Biochemist: This site sets greasy side chains right beside charged ones, so a binder must cover the former without stranding the latter away from water. The target is a Clostridium protein containing a co-chaperone DjlA N-terminal domain, and the design is a 63-residue minibinder.

The target sequence is: MFLKEFNTNEKRAFANLIYMLADVDKVIARNEKKIIKEYLNELEIKEENFSKMTYAEVVYNFKQSSDRIKKIAYFELLGLALVDGNYEEQEIDYLDKVANDLGITRAKKIAFANFFYNFKNIHKVSVIKTEGKEINLEAEAEKLF

The starting binder is: NKLYDLAIYYYKKYKKLFDKVTENLKKGISIKDAIKDVNFSKKEKKEFYNAYFLFKLFFLEPD

Structural biologist: All structures and binding outcomes here are computed, not measured. Each candidate mutates the running best and is compared with it.

Biochemist: In the binder's third helix, Tyr49 lies against target Glu88 and Glu89, and Asn50 hydrogen-bonds to target Tyr87. Should I expect tyrosine 49 to tryptophan with asparagine 50 to glutamine to change binding?

Structural biologist: Yes, for the better in the prediction, and both carry forward. Trp49 covers the same glutamates, while Gln50 only grazes target Tyr87 and Tyr117. The broader ring may outweigh the lost hydrogen bond, but this pairing cannot assign credit.

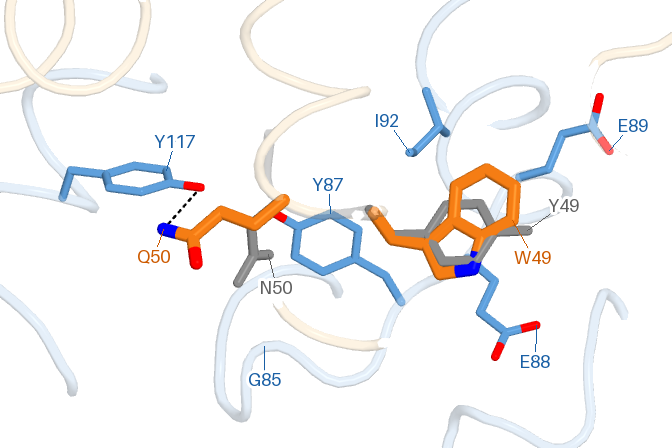
Tyrosine 49 to tryptophan and asparagine 50 to glutamine near target Tyr87, Glu88 and Glu89, with old side chains gray, new ones orange and target residues blue. Dashes in these pictures mark polar contacts in a single prediction; some don't hold up in repeat predictions, and the text doesn't count them.

Biochemist: Binder Leu57 rests on target Lys109 and Ile110, its backbone hydrogen-bonded to target Arg106. What is the impact of leucine 57 to arginine?

Structural biologist: Predicted binding strength falls sharply, so leucine stays. No reliable pose emerges; plausibly, a positive charge is unwelcome on a nonpolar patch flanked by basic residues.

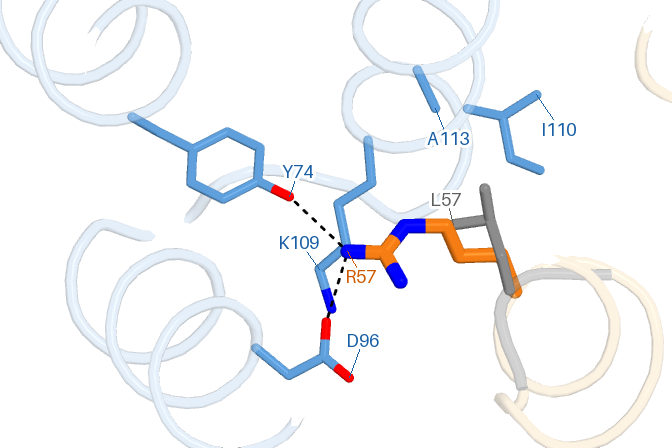
Leucine 57 to arginine, with target Lys109 and Ile110.

Biochemist: Binder Leu54 contacts target Tyr117. Would leucine 54 to valine mature affinity, paired with leucine 57 to glutamine over that same patch?

Structural biologist: No, predicted affinity erodes, and neither is kept. Val54 still reaches Tyr117, and Gln57 keeps the backbone bond but leaves target Lys109 and Ile110. Lost nonpolar contact at 57 is the likelier cause, though valine may contribute.

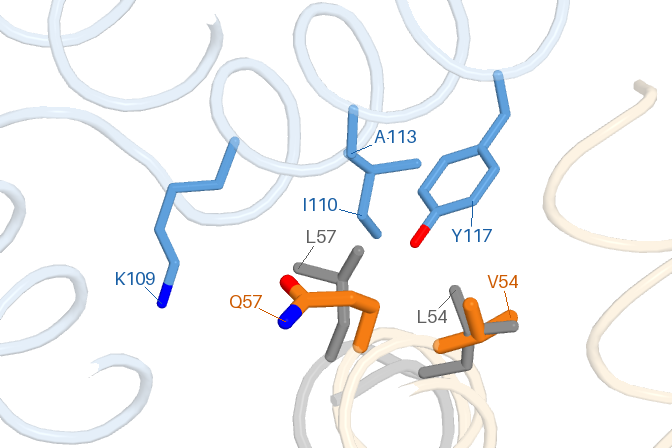
Leucine 54 to valine and leucine 57 to glutamine, with target Lys109, Ile110 and Tyr117.

Biochemist: Leu3, in the binder's first helix, nestles against target Ala113, Asn114 and Tyr117; Ile31, in its second, meets target Glu89. Does leucine 3 to tyrosine with isoleucine 31 to tyrosine favour binding?

Structural biologist: It strongly disfavours predicted binding and is dropped. The binder cannot be placed with confidence. Either ring might crowd a space that accommodates a smaller aliphatic group.

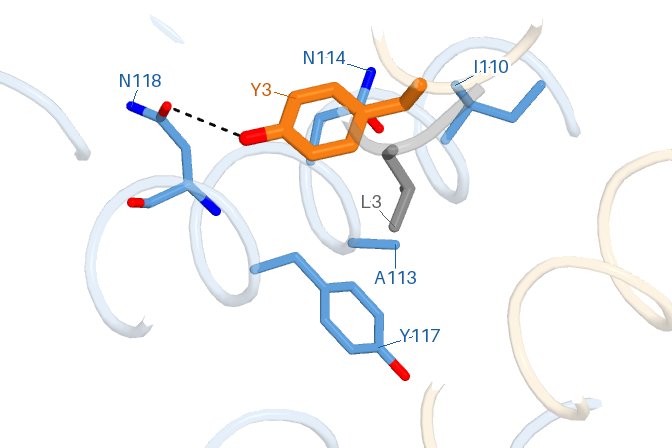
Leucine 3 to tyrosine, with target Ala113, Asn114 and Tyr117.

Biochemist: Binder Lys32 only brushes target Glu89 and Gln90. What does lysine 32 to arginine do?

Structural biologist: Nothing notable; predicted binding holds steady, and lysine stays. Arginine forms salt bridges with target Glu88 and Glu89, but exposed ion pairs may barely repay the cost of shedding water.

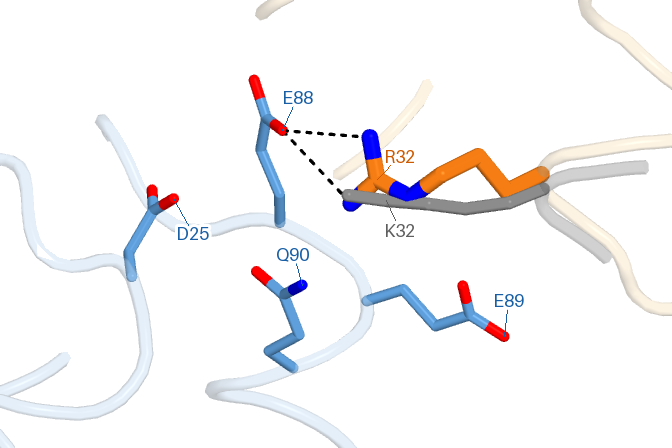
Lysine 32 to arginine, with target Glu88, Glu89 and Gln90.

Biochemist: Neither Asn24, in the binder's first helix, nor its terminal Asp63 has a stable target contact. Say what asparagine 24 to glycine with aspartate 63 to asparagine does to the interaction.

Structural biologist: It tightens the modelled interaction, and both join the running best. Asn63 makes a backbone hydrogen bond to target Arg106. That might steady the tail, but glycine's share is unknown.

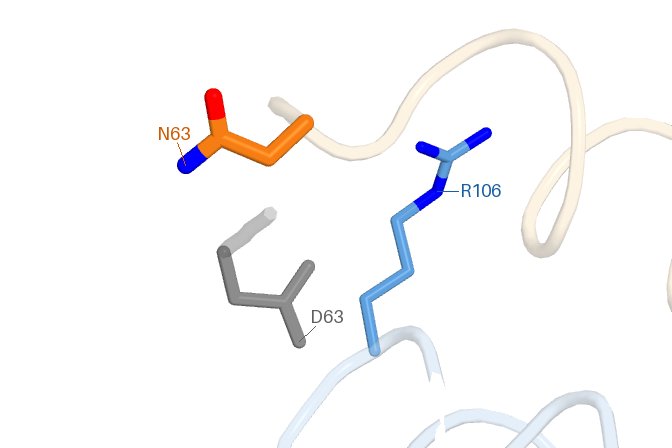
Aspartate 63 to asparagine near target Arg106, with the old binder laid onto the new pose.

Biochemist: Binder Ile31 still leans on target Glu89. Should I expect isoleucine 31 to alanine to leave binding intact, or change it?

Structural biologist: Expect a large predicted improvement, which carries forward. Ala31 keeps the contact and restores a backbone hydrogen bond to Glu89 seen in the starting design, although binder Lys56 loses some packing against target Asp96. A methyl group probably lets the backbone approach the glutamate more easily.

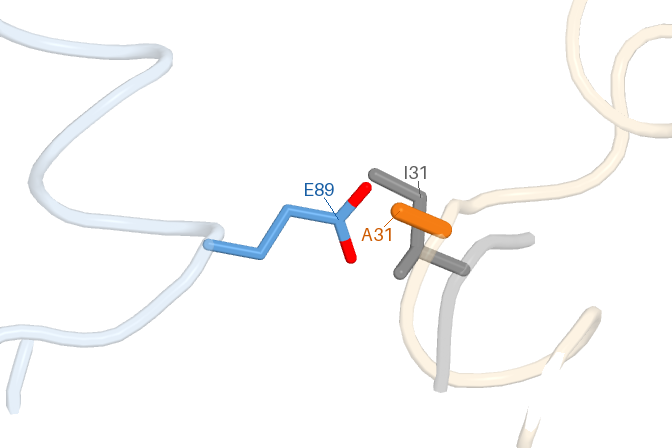
Isoleucine 31 to alanine, with target Glu89.

Biochemist: Phe59, late in the binder's third helix, just grazes target Arg106. How does phenylalanine 59 to glycine affect binding strength?

Structural biologist: It decreases in the prediction, so phenylalanine remains. Gly59 still grazes Arg106 and binder Tyr52 gains contact with target Glu89, but binder Lys56 loses its salt bridge to target Asp96. Phenylalanine may support this helix end, which flexible glycine would loosen.

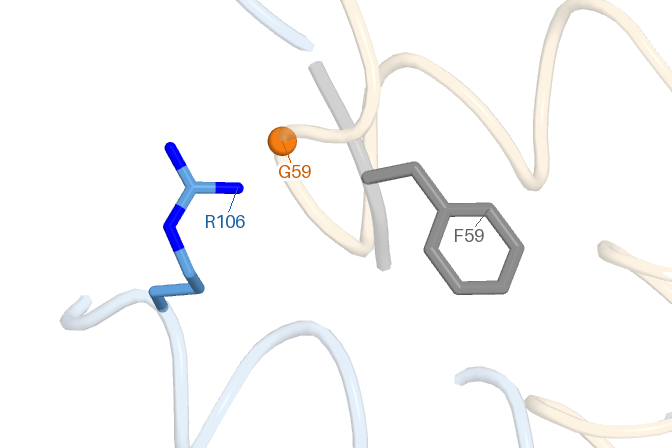
Phenylalanine 59 to glycine, with target Arg106.

Biochemist: Binder Trp49 lies across target Glu88 and Glu89. Would tryptophan 49 to phenylalanine count as affinity-maturing?

Structural biologist: No, it erodes computed affinity and is discarded. Phe49 meets target Tyr87 and Glu89 instead. Binder Lys45 loses its salt bridge to Glu88, and binder Lys46 lets go of target Asp84 and Gly85. The larger indole seems to hold these lysines in register with the target loop.

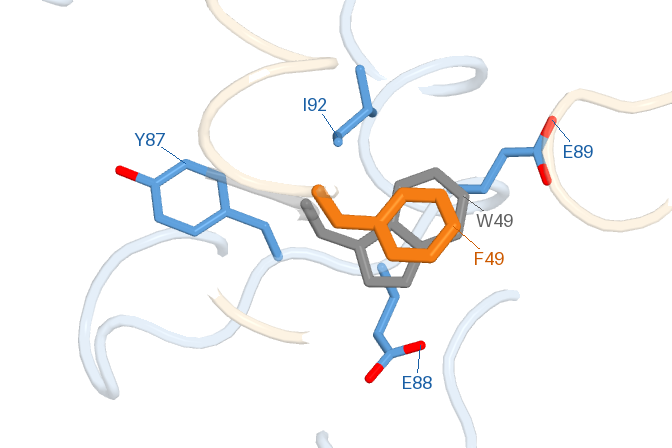
Tryptophan 49 to phenylalanine, with target Tyr87, Glu88 and Glu89.

Biochemist: Binder Asn1 and Phe59 lightly touch target Asn114 and Arg106, respectively. Does asparagine 1 to threonine with phenylalanine 59 to threonine favour binding?

Structural biologist: It heavily disfavours modelled binding, and neither stays. Thr1 has no lasting contact, while Thr59 still skims Arg106. Binder Lys56 loses its bridge to target Asp96, and binder Phe58 its backbone bond to Arg106. Beta-branched threonine suits helices poorly and may distort this end, though position 1 could also matter.

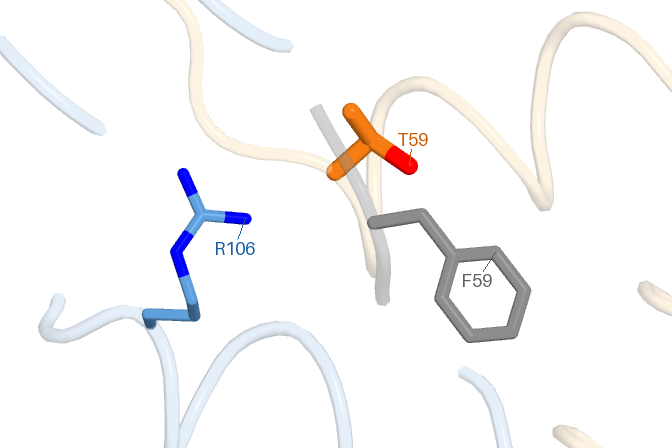
Phenylalanine 59 to threonine, with target Arg106.

Biochemist: Back at the ring over target Glu88 and Glu89, what does tryptophan 49 to tyrosine do alone?

Structural biologist: It weakens predicted binding, so tryptophan stays. Tyr49 sits against target Tyr87 and Glu89, and binder Tyr52 gains a hydrogen bond to target Asp93. However, binder Lys32 and Lys45 lose their bridges to Glu88, and binder Lys46 its bond to the backbone of target Asp84. This reversal isolates tryptophan's value, which probably lies in organising its neighbours.

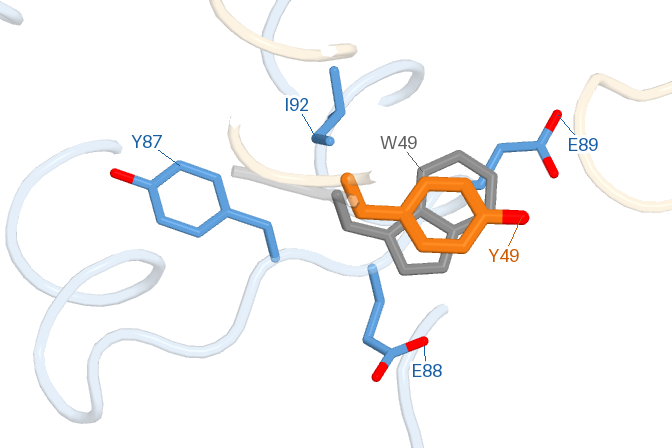
Tryptophan 49 to tyrosine, with target Tyr87, Glu88 and Glu89.

Biochemist: Binder Asn63 now has no persistent target contact, while Trp49 covers those glutamates. Say what tryptophan 49 to tyrosine with asparagine 63 to aspartate does.

Structural biologist: It loosens the predicted interaction and is set aside. Tyr49 shifts as before and the same lysine links vanish, despite gains that include a hydrogen bond from binder Lys46 to target Asn86. Asp63 finds no partner, and tyrosine alone could account for the decline.

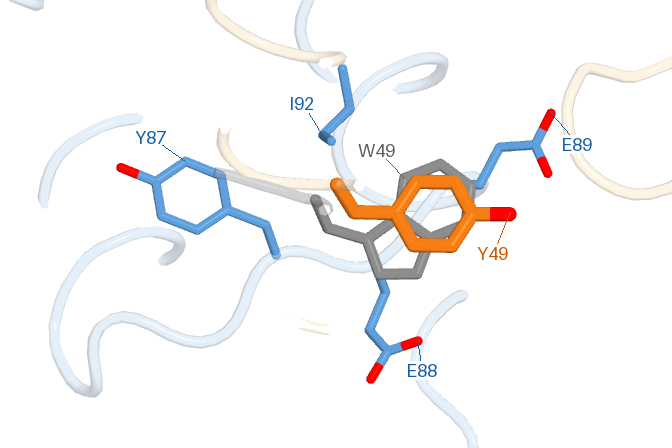
Tryptophan 49 to tyrosine, with target Tyr87, Glu88, Glu89 and Ile92.

Biochemist: Next to Trp49 on the glutamates, binder Gln50 skims target Tyr87 and Tyr117. Should I expect tryptophan 49 to lysine with glutamine 50 to tyrosine to change binding?

Structural biologist: Yes, much for the worse by prediction, so the running best stands. There is no trustworthy pose to inspect. Lysine's complementary charge may be no substitute for a broad ring, or tyrosine may crowd the target's aromatics.

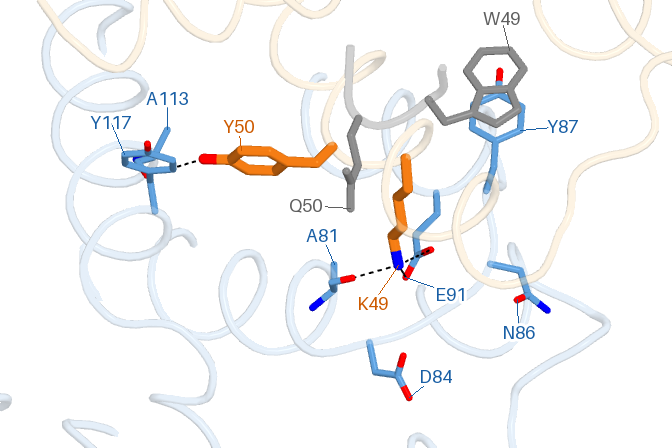
Tryptophan 49 to lysine and glutamine 50 to tyrosine, with target Asp84, Tyr87 and Tyr117.

Biochemist: Ser30, in a binder loop, brushes target Glu89, and binder Tyr52 rests on target Ile92. Identify the impact of serine 30 to threonine with tyrosine 52 to histidine.

Structural biologist: Computed binding strength is essentially unaffected, and neither is adopted. Thr30 still brushes Glu89, while His52 makes only faint contact with Ile92, suggesting that close packing there is not essential.

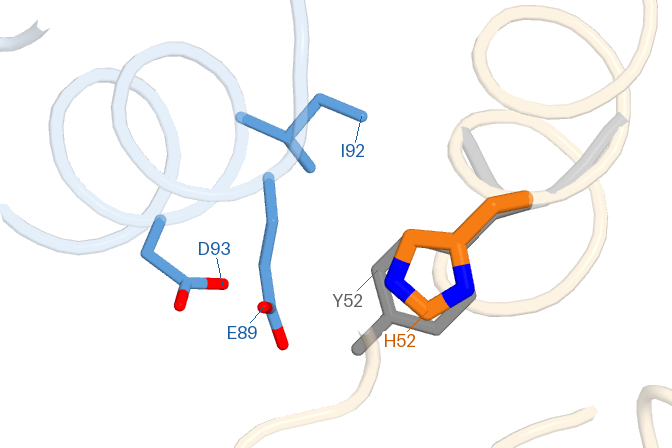
Tyrosine 52 to histidine, with target Glu89, Ile92 and Asp93.

Biochemist: Binder Phe58 covers target Ile110 and bonds through its backbone to target Arg106, which binder Glu61 grazes from the tail. Would phenylalanine 58 to tyrosine with glutamate 61 to glutamine mature affinity?

Structural biologist: No, predicted affinity stays flat, and the running best is unchanged. Both replacements keep the old contacts. Tyrosine presumably offers an equivalent ring, and the charge at 61 appears to add little.

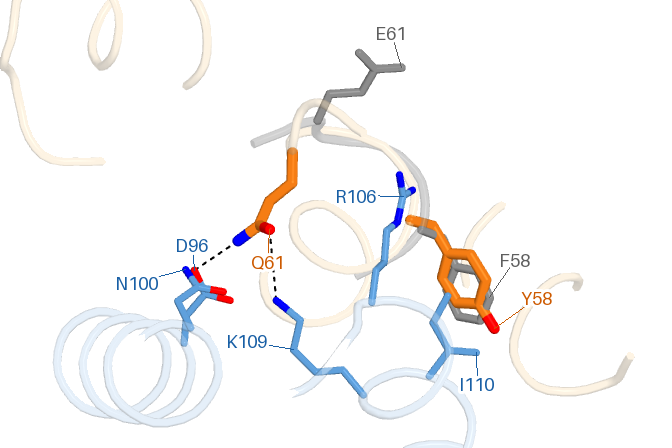
Phenylalanine 58 to tyrosine and glutamate 61 to glutamine, with target Arg106 and Ile110.

Biochemist: Binder Phe53 sits among target Leu78, Tyr87, Ile92, Ala113 and Tyr117, while binder Phe58 covers target Ile110. Does phenylalanine 53 to arginine with phenylalanine 58 to arginine favour binding?

Structural biologist: It greatly disfavours predicted binding and is rejected. Arg53 still touches Ile92, hydrogen-bonds to target Tyr74 and pairs with target Asp96; Arg58 keeps its backbone bond but leaves Ile110. The whole binder shifts, gaining some contacts but pulling its Leu3 off target Ala113 and Tyr117. New polar links apparently cannot replace nonpolar burial, though the blame cannot be divided.

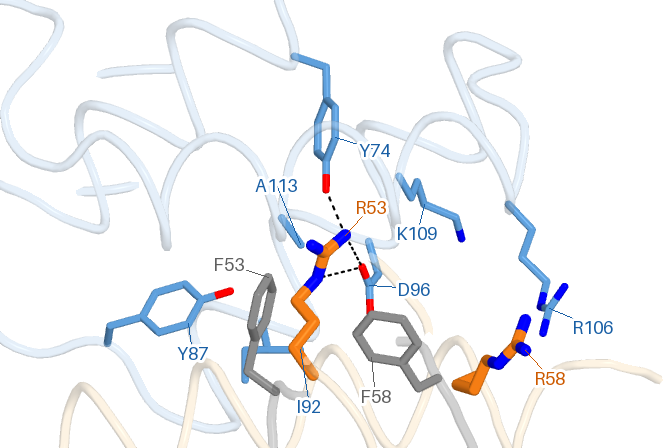
Phenylalanine 53 to arginine and phenylalanine 58 to arginine, with target Tyr74, Ile92, Asp96 and Arg106.

Biochemist: With binder Trp49 on the target glutamates and Phe59 at the edge of target Arg106, what does tryptophan 49 to tyrosine with phenylalanine 59 to tyrosine do?

Structural biologist: It weakens modelled binding, and neither is retained. Tyr59 remains peripheral, while Tyr49 again moves toward target Tyr87 and the binder's lysines lose their links to target Glu88 and Asp84. This resembles tyrosine at 49 alone, so position 59 need not be responsible.

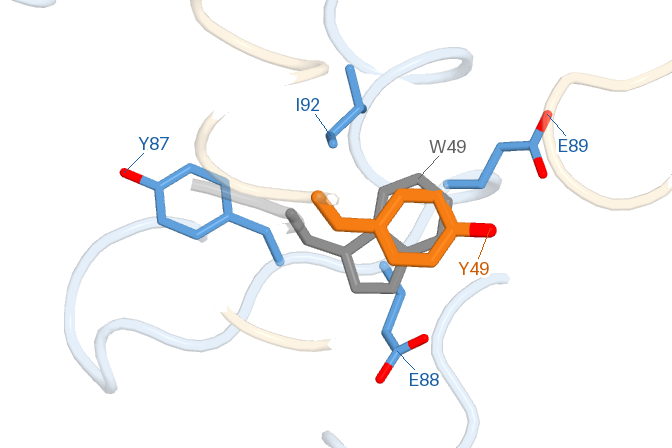
Tryptophan 49 to tyrosine, beside target Tyr87, Glu88 and Glu89.

Biochemist: Lys2, in the binder's first helix, scarcely reaches target Asn118 and Asn121. Say what lysine 2 to glutamine does to the interaction.

Structural biologist: Nothing notable; the predicted interaction holds, and lysine remains. Gln2 brushes target Asn114 and Asn118, probably trading one marginal polar contact for another.

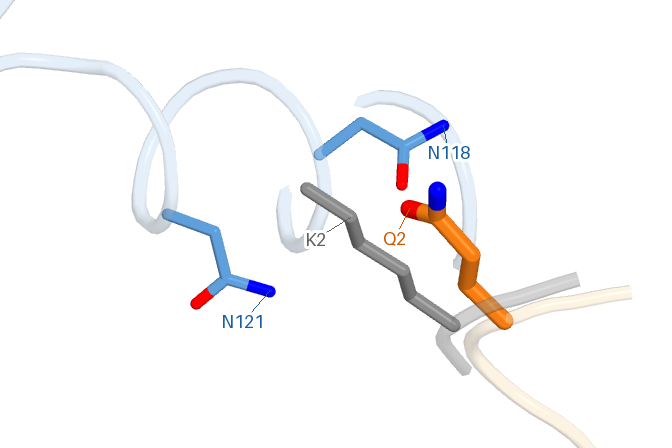
Lysine 2 to glutamine, with target Asn118 and Asn121.

Biochemist: Binder Tyr52 lies against target Ile92. Should I expect tyrosine 52 to isoleucine to leave binding intact?

Structural biologist: No, the prediction worsens, so tyrosine stays. Ile52 keeps that contact, but binder Lys56 moves onto Ile92 and loses its bridge to target Asp96, while binder Ala31 loses packing against target Glu89. Since the histidine candidate is tolerated, a flat ring may fit here better than a branched chain.

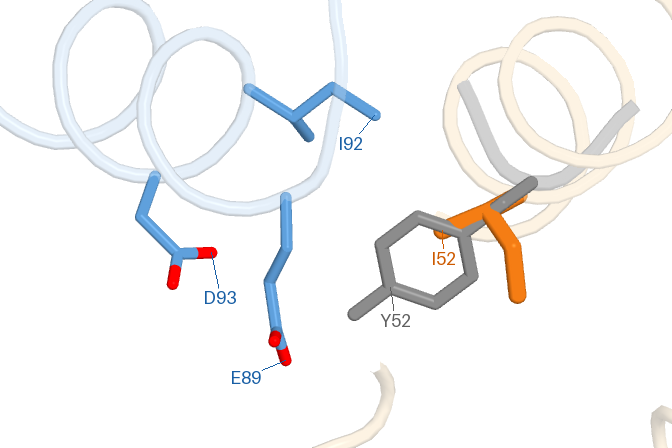
Tyrosine 52 to isoleucine, with target Glu89, Ile92 and Asp93.

Biochemist: Which candidate is best overall?

Structural biologist: The one combining tyrosine 49 to tryptophan, asparagine 50 to glutamine, asparagine 24 to glycine, aspartate 63 to asparagine and isoleucine 31 to alanine. It is predicted to bind far better than the start, with a confidently modelled interface.

Its sequence is: NKLYDLAIYYYKKYKKLFDKVTEGLKKGISAKDAIKDVNFSKKEKKEFWQAYFLFKLFFLEPN

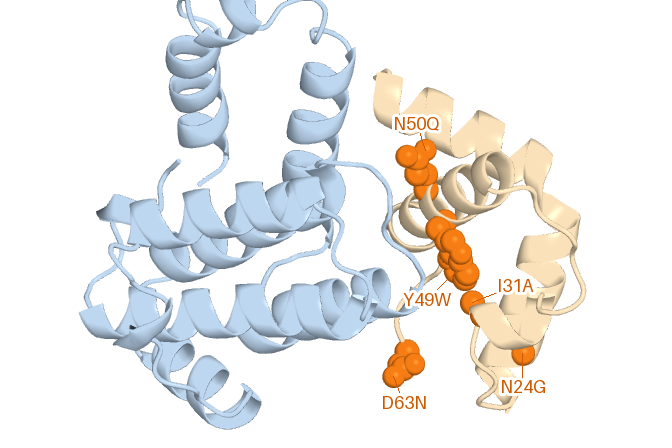
The final complex, with the target pale blue, the binder pale orange and side chains that differ from the start as orange spheres.

Biochemist: So what does this target want from a binder?

Structural biologist: The predictions favour a nonpolar centre: binder Phe53 among target Leu78, Tyr87 and Ile92, binder Leu57 and an aromatic at 58 over target Ile110, and binder Leu3 against target Ala113 and Tyr117. Beside target Glu88 and Glu89, they favour a broad tryptophan at binder position 49 and a small alanine at 31. Binder lysines complete the rim, with 32 and 45 pairing with target Glu88, 46 bonding to the backbone of target Asp84, and 56 pairing with target Asp93 and Asp96.

They also favour keeping rings at binder positions 52 and 59, although the latter hardly meets the target. They argue against smaller rings at 49 and charged or polar groups at 57. From paired mutations only, they also caution against arginines at 53 and 58 and tyrosines at 3 and 31.